# Fitting a nanobody to a PemK/MazF toxin helix

How can a binder cover exposed hydrophobic side chains while accommodating the charges beside them? That is the problem posed by a helix of the type II toxin-antitoxin system PemK/MazF family toxin from Negativicoccus succinicivorans. All structures and binding outcomes here are computed, not measured in a laboratory.

Target sequence: MEIGEWEVWWAFVKFEDSSQIKRRPVLILGTGEIAIIAPLTSHEPRKGYVGEYELRSWQKVGLSKPSVIRLSKKGKINSKYLDCKIGVLPGGDIERIKIVMEFHQL

Starting nanobody: QVQLQESGGGLVQAGGSLRLSCAASGNILSINTMGWYRQAPGKERELVAGINTNGVAVYADSVKGRFTISRDNAKNTVYLQMNSLKPEDTAVYYCAVLRRVGPGSSELIQYWGQGTQVTVSS

Predicted complex (target, then binder):
């Protein structure tokens, strides 16, 4: 199973305030045995937080709902917890995400 | 060292327009990303807009559809066209440029202008 940078995958990840592992979409920011990921949510962007990237291309990517990528919540997971590929971000989103991460030092 | 020269601020009535510009000089090689921040009294500095060498731009939600960032790569100059100005746009606007330096491009250095005041009256 090969994962690529800027792909969106279903993953089994630990929920922030819980010991429960949940299946949720993640953006791949780094590959390897330990992947670097950022979570996606269908909730509205959090007001006052940096790195809340609204993914307007959610349909093109293969998501079923409008989604926000929470770049400030990026973290590491063992790549064995990646379940299945949803899609790949368009190049325009990739470039915009890079700009956002640079300006906010993420 | 990068030097930034800002211009175009001032007083304008609500609904009006201003165009900010910022020319970068000095050690300008390796500048990929340029942008604008603003800081209103009593508020934290916020990113208004950013643009890369390919012309791809990002905007704060509060300015989308009203502000347009652009750059002239030959002149190392970034512009902010501000239309449909509102009193809440009143702030000091800072030009910023970003360089990545060090081993593996691991270090991010921001250079700032001195700021230009934009005041929007009702």
């Amino acid at each position: 199973m090969e994962i690529g940078e800027w792909e969106v995958w279903w993953a089994f990840v630990k929920f922030e305030d819980s010991s429960q592992i949940k299946r949720r979409p993640v953006l791949i920011l780094g590959t390897g045995e330990i992947a670097i990921i950022a979570p996606l949510t269908s909730h509205e962007p959090r007001k006052g937080y940096v790195g809340e990237y609204e993914l307007r291309s959610w349909q093109k990517v293969g998501l079923s709902k409008p989604s926000v990528i929470r770049l400030s919540k990026k973290g590491k997971i063992n790549s064995k917890y990646l379940d299945c590929k949803i899609g790949v971000l368009p190049g325009g989103d990739i470039e915009r995400i890079k700009i956002v991460m640079e300006f906010h030092q993420l | 060292q990068v030097q930034l020269q800002e211009s175009g601020g001032g007083l304008v009535q609500a609904g009006g327009s201003l165009r900010l510009s910022c020319a970068a000089s000095g050690n300008i090689l390796s500048i990929n990303t340029m942008g604008w921040y603003r800081q209103a009294p009593g508020k934290e500095r916020e990113l208004v807009a950013g643009i890369n060498t390919n012309g791809v731009a990002v905007y704060a939600d509060s300015v989308k559809g009203r502000f347009t960032i652009s750059r002239d790569n030959a002149k190392n100059t970034v512009y902010l066209q501000m239309n449909s100005l509102k009193p809440e746009d009143t702030a000091v606007y800072y030009c910023a440029v970003l360089r990545r330096v060090g081993p593996g491009s691991s270090e991010l250095i921001q250079y700032w202008g001195q700021g230009t005041q934009v005041t929007v009256s009702s």

Numbering runs sequentially along each chain rather than following an antibody scheme. Every substitution is in the binder, and each mutant is compared with the parent sequence, the best design so far.

## Val58 to Glu

What verdict would you give Val58 to Glu, in CDR2?

Result: Very unfavourable; predicted binding drops sharply. Valine rests against target Arg96, Ile99 and Val100, whereas the mutant has no reliable pose. Glutamate could in principle pair with the arginine, but probably suits the two hydrophobic neighbours poorly. Val58 stays.

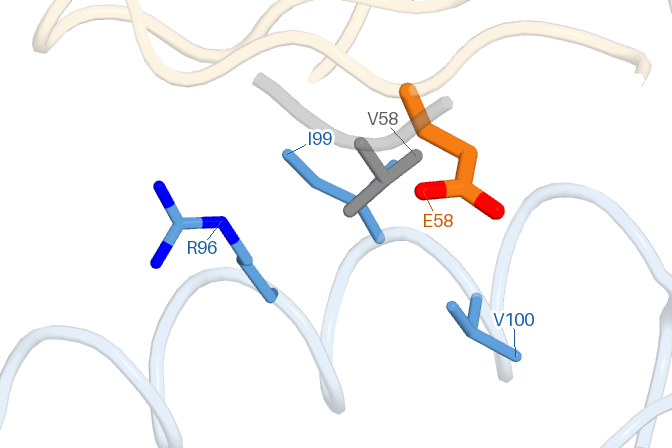
Val58 to Glu near target Arg96, Ile99 and Val100, with the old side chain gray, the new one orange and target residues blue. Throughout, dashed lines are the polar contacts of just the one model drawn; some don't hold up in repeat predictions, and the text doesn't count them.

## Thr33 to Leu

Is predicted binding tighter, looser or the same with Thr33 to Leu, in CDR1?

Result: Tighter. Threonine hydrogen-bonds to target Glu102 and touches Phe103. Leucine gives up that bond but lies against both residues and reaches target Ile99, so wider nonpolar contact seems to repay the loss. This mutant becomes the parent sequence.

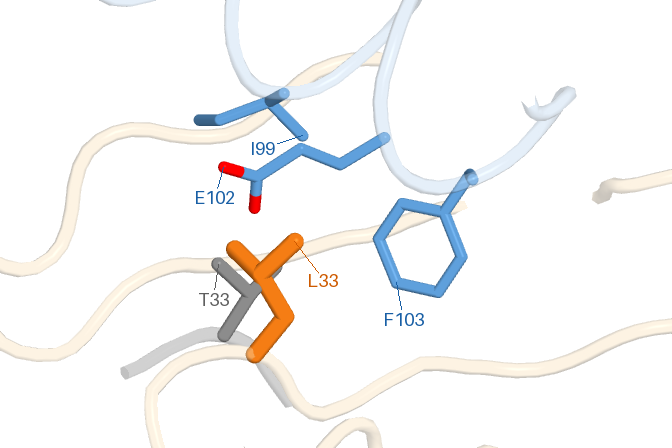
Thr33 to Leu beside target Ile99, Glu102 and Phe103.

## Gly50 to Ile and Ile51 to Ser

What is the likely effect of these CDR2 substitutions together?

Result: A large predicted loss, and neither is kept. Both original residues only graze target Phe103, and the mutant cannot be placed with confidence. Added bulk at 50 or lost hydrophobic support at 51 could be responsible.

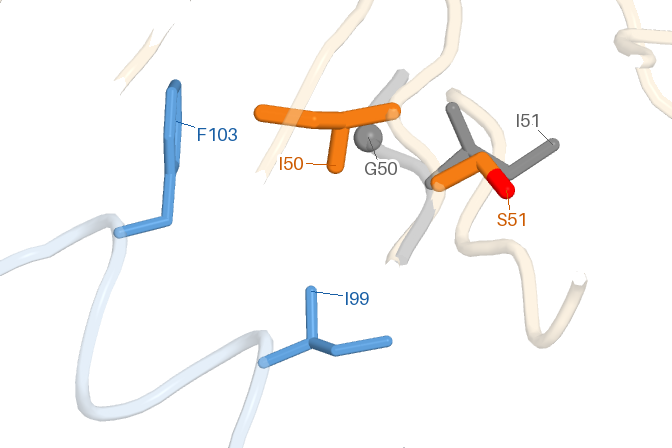
Gly50 to Ile and Ile51 to Ser, with target Ile99 and Phe103.

## Gly35 to Ala

Is modelled binding preserved, improved or reduced following Gly35 to Ala, in CDR1?

Result: Greatly reduced. Glycine sits at the fringe of target Phe103, and with alanine the binding geometry is uncertain. There may be no room for even a methyl group beside the ring. Gly35 remains.

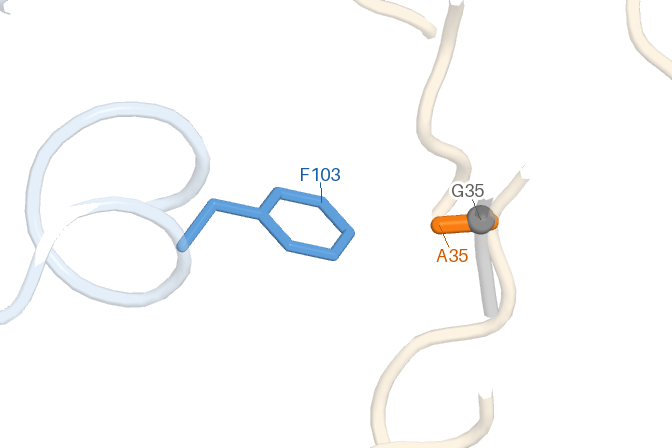
Gly35 to Ala near target Phe103.

## Asn32 to Val and Leu98 to Ser

Weaker or stronger: the binder with Asn32 to Val in CDR1 and Leu98 to Ser in CDR3?

Result: Predicted to be much weaker, and not retained. In the parent sequence, Asn32 hydrogen-bonds to target Glu102, while Leu98 meets Glu102 and Phe103. Valine cannot make that side-chain bond and serine offers little nonpolar surface. With no dependable pose, either could be the cause.

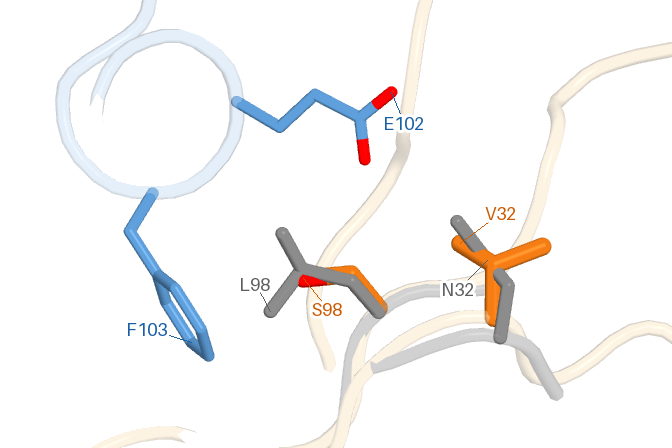
Asn32 to Val and Leu98 to Ser, laid onto the parent's pose beside target Glu102 and Phe103.

## Ala57 to Asn and Leu98 to Phe

How would you judge Ala57 to Asn in CDR2 combined with Leu98 to Phe in CDR3?

Result: Very unfavourable; expected binding falls steeply, and both are dropped. Ala57 only brushes target Arg96, while Leu98 lies against Glu102 and Phe103. No convincing pose emerges. A rigid ring may fit worse than leucine, but its effect cannot be separated from the asparagine's.

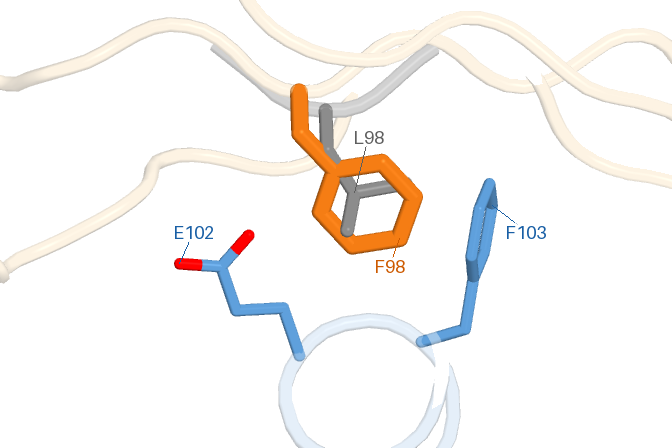
Leu98 to Phe beside target Glu102 and Phe103.

## Val58 to Asp

Give a verdict on Val58 to Asp, in CDR2: tighter, looser or the same?

Result: Far looser in the prediction, with no trustworthy pose. Like glutamate, aspartate presumably brings a charge that is costly to bury where valine covers target Ile99 and Val100, despite nearby Arg96. The parent sequence stands.

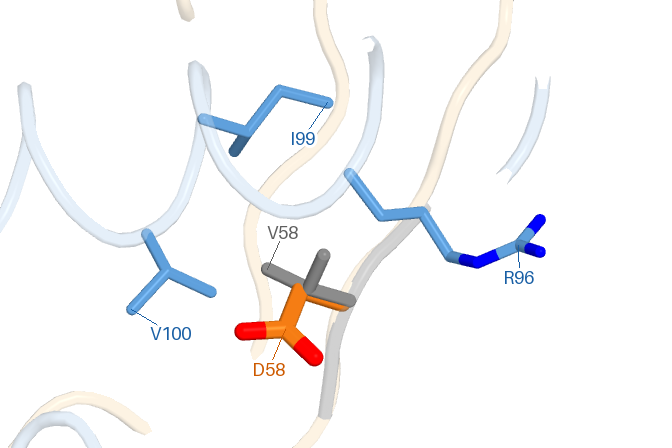
Val58 to Asp, laid onto the parent's pose near target Arg96, Ile99 and Val100.

## Val56 to Phe

What is the likely effect of Val56 to Phe, in CDR2?

Result: A predicted gain. Valine contacts target Glu95 and Ile99; phenylalanine keeps Glu95 and trades Ile99 for Gly92 and Arg96. Glycine's lack of a side chain plausibly lets the ring settle against the helix. Although binder Asn54 loses its hydrogen bond to Glu95, this mutant becomes the parent sequence.

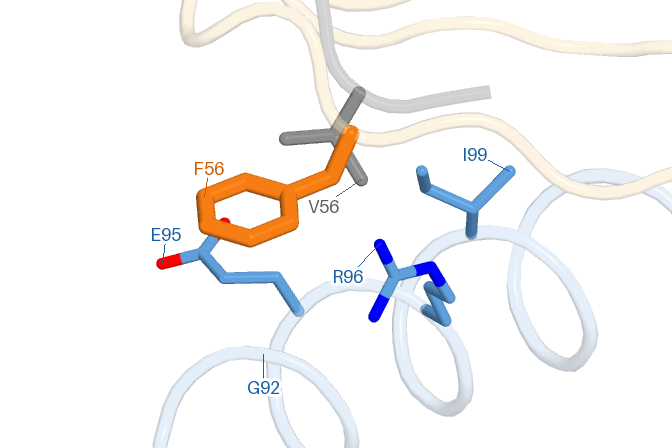
Val56 to Phe among target Gly92, Glu95, Arg96 and Ile99.

## Ile51 to Lys

Does Ile51 to Lys, in CDR2, preserve, improve or reduce predicted binding?

Result: It greatly reduces it, leaving the pose unresolved. Isoleucine scarcely reaches target Ile99 and Phe103, so direct contacts explain little. It may instead support the nanobody's fold, a role ill suited to lysine or the earlier serine. Ile51 stays.

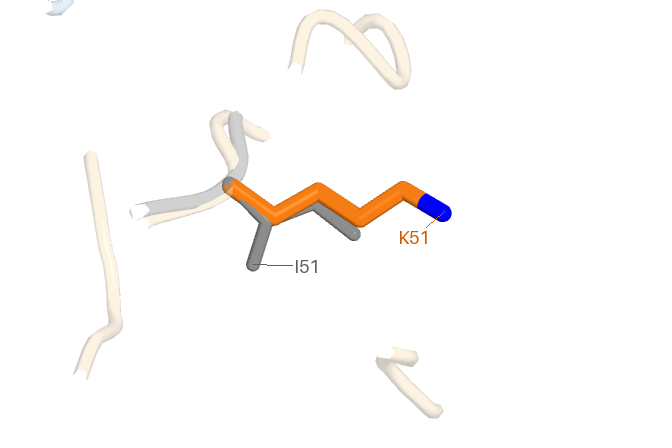
Ile51 to Lys, laid onto the parent's pose, with no target residue close enough to draw.

## Gly50 to Val

Weaker or stronger: the binder with Gly50 to Val, in CDR2?

Result: Much weaker as modelled, with no credible pose. Glycine makes only marginal contact with target Ile99 and Phe103. Valine, like the earlier isoleucine, is branched next to the backbone and may crowd these residues. Gly50 is retained.

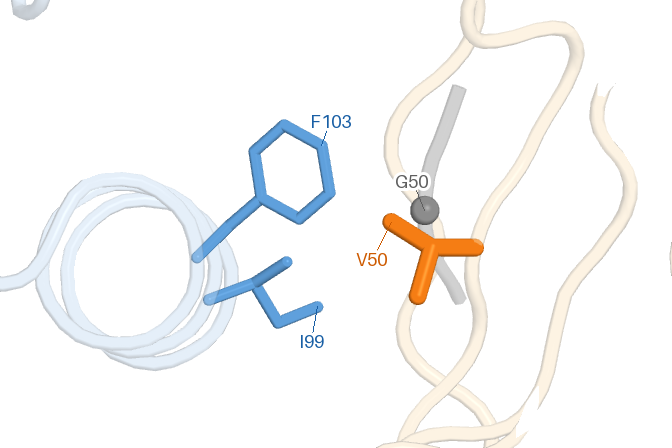
Gly50 to Val near target Ile99 and Phe103.

## Ser106 to Arg

What verdict would you give Ser106 to Arg, in CDR3?

Result: Neutral; predicted binding is essentially flat. Neither side chain makes lasting contact with the target, so the new charge apparently finds no partner there. It is not carried forward.

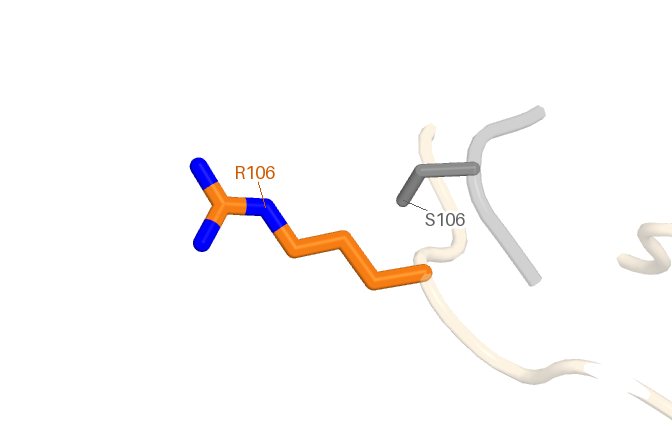
Ser106 to Arg, with no target residue close enough to draw.

## Val58 to Ser

Is computed binding tighter, looser or the same with Val58 to Ser, in CDR2?

Result: Far looser, and the pose is uncertain. Serine is uncharged, so charge alone cannot explain the losses here. All three replacements remove valine's nonpolar cover for target Arg96, Ile99 and Val100, the likelier common cause. Val58 stays.

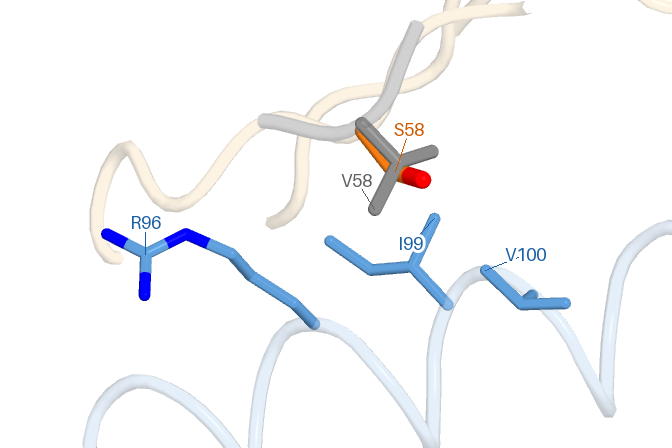
Val58 to Ser beside target Arg96, Ile99 and Val100.

## Leu33 to Lys

What is the likely effect of Leu33 to Lys, in CDR1?

Result: A large predicted loss, with no reliable pose. Leucine spans target Ile99, Glu102 and Phe103. Lysine could attract the glutamate, but probably places a charge against the other two, which neither leucine nor threonine does. Leu33 is kept.

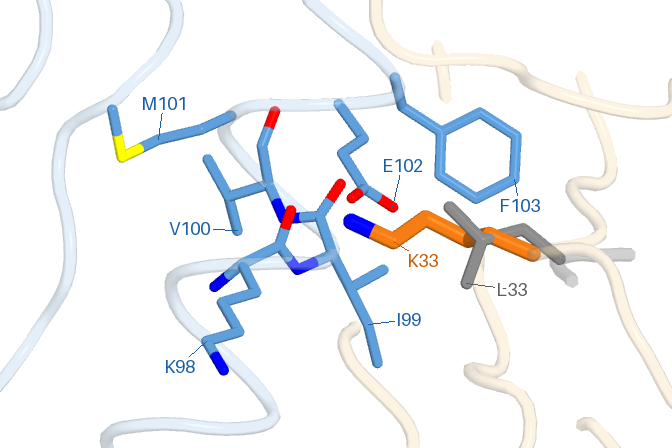
Leu33 to Lys, laid onto the parent's pose near target residues including Ile99, Glu102 and Phe103.

## Arg99 to Ile and Glu107 to Arg

Is predicted binding preserved, improved or reduced following this CDR3 pair?

Result: Improved. Neither position steadily touches the target before or after, and binder Arg100 loses its salt bridge to target Glu102, so the contacts do not explain the gain. A change in loop shape is possible, but neither substitution can be credited alone. Both enter the parent sequence.

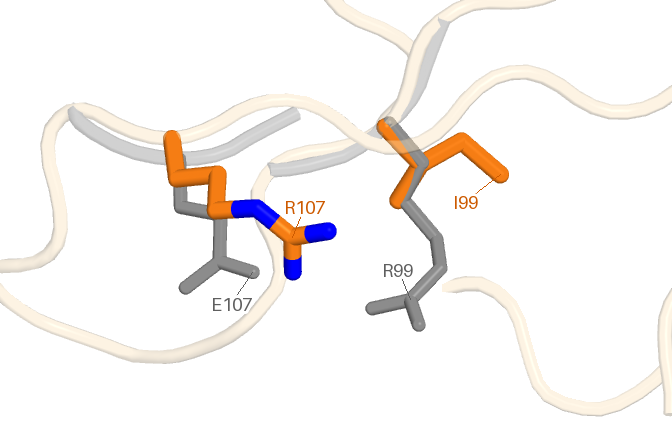
Arg99 to Ile and Glu107 to Arg, with no target residue close enough to draw.

## Ile28 to Thr and Ser106 to Arg

Weaker or stronger: the binder with Ile28 to Thr in CDR1 and Ser106 to Arg in CDR3?

Result: Neither; predicted binding is about the same. Both positions lack steady target contact, before and after. Binder Arg100 regains its salt bridge to target Glu102, suggesting that this pairing counts for little. The parent sequence is unchanged.

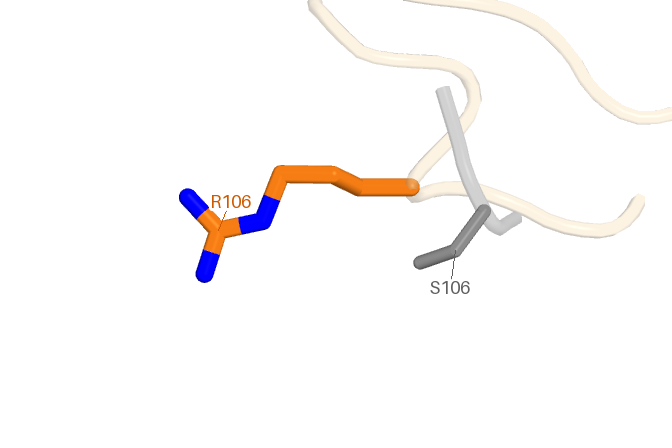
Ser106 to Arg, with no target residue close enough to draw.

## Phe56 to Gln

How would you judge Phe56 to Gln, in CDR2?

Result: Very unfavourable; predicted binding drops markedly. Phenylalanine covers target Gly92, Glu95 and Arg96, but glutamine touches only Glu95, and binder Asn52 loses its hydrogen bond to that residue. A flexible polar chain seems a poor replacement for the broad ring. Phe56 stays.

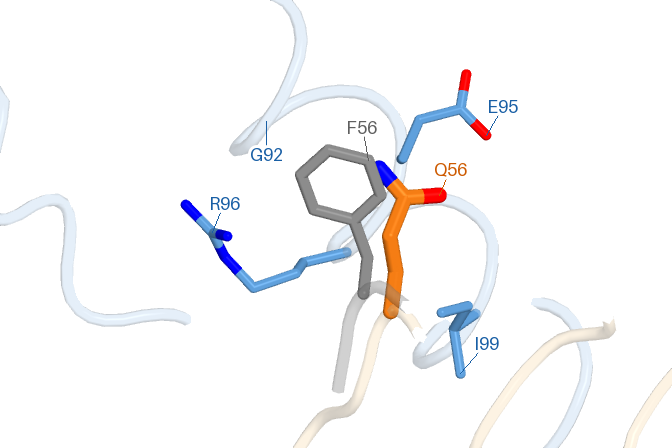
Phe56 to Gln, with target Gly92, Glu95, Arg96 and Ile99.

## What this target wants from a binder

The best design combines Thr33 to Leu, Val56 to Phe, Arg99 to Ile and Glu107 to Arg. It has a confidently modelled interface and is predicted to bind far better than the starting nanobody.

Final sequence: QVQLQESGGGLVQAGGSLRLSCAASGNILSINLMGWYRQAPGKERELVAGINTNGFAVYADSVKGRFTISRDNAKNTVYLQMNSLKPEDTAVYYCAVLIRVGPGSSRLIQYWGQGTQVTVSS

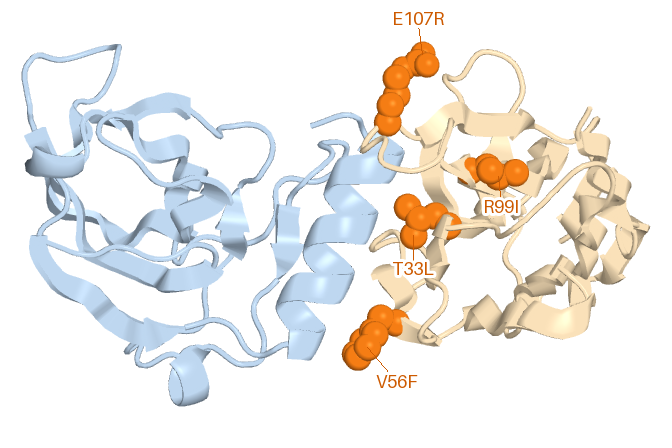
The whole final complex, with the target pale blue, the binder pale orange and side chains that differ from the start as orange spheres.

The predictions favour nonpolar cover along the helix: binder Leu33 over target Ile99, Glu102 and Phe103, a small hydrophobic Val58 over Arg96, Ile99 and Val100, and an aromatic Phe56 over Gly92, Glu95 and Arg96. Binder Leu47 and Leu98 also meet target Phe103, and Leu108 meets Glu102, though none is tested alone.

Two hydrogen bonds accompany this packing, from binder Tyr37 to the target Phe103 backbone and from binder Asn52 to target Glu95. The binder's Arg100 salt bridge appears dispensable, and its Ile99 and Arg107 are favoured only as a pair.

The predictions argue against enlarging binder Gly35 or Gly50, placing lysine at 33 or 51, or making 56 or 58 polar. On this helix, close hydrophobic fit appears to matter more than matching nearby charges.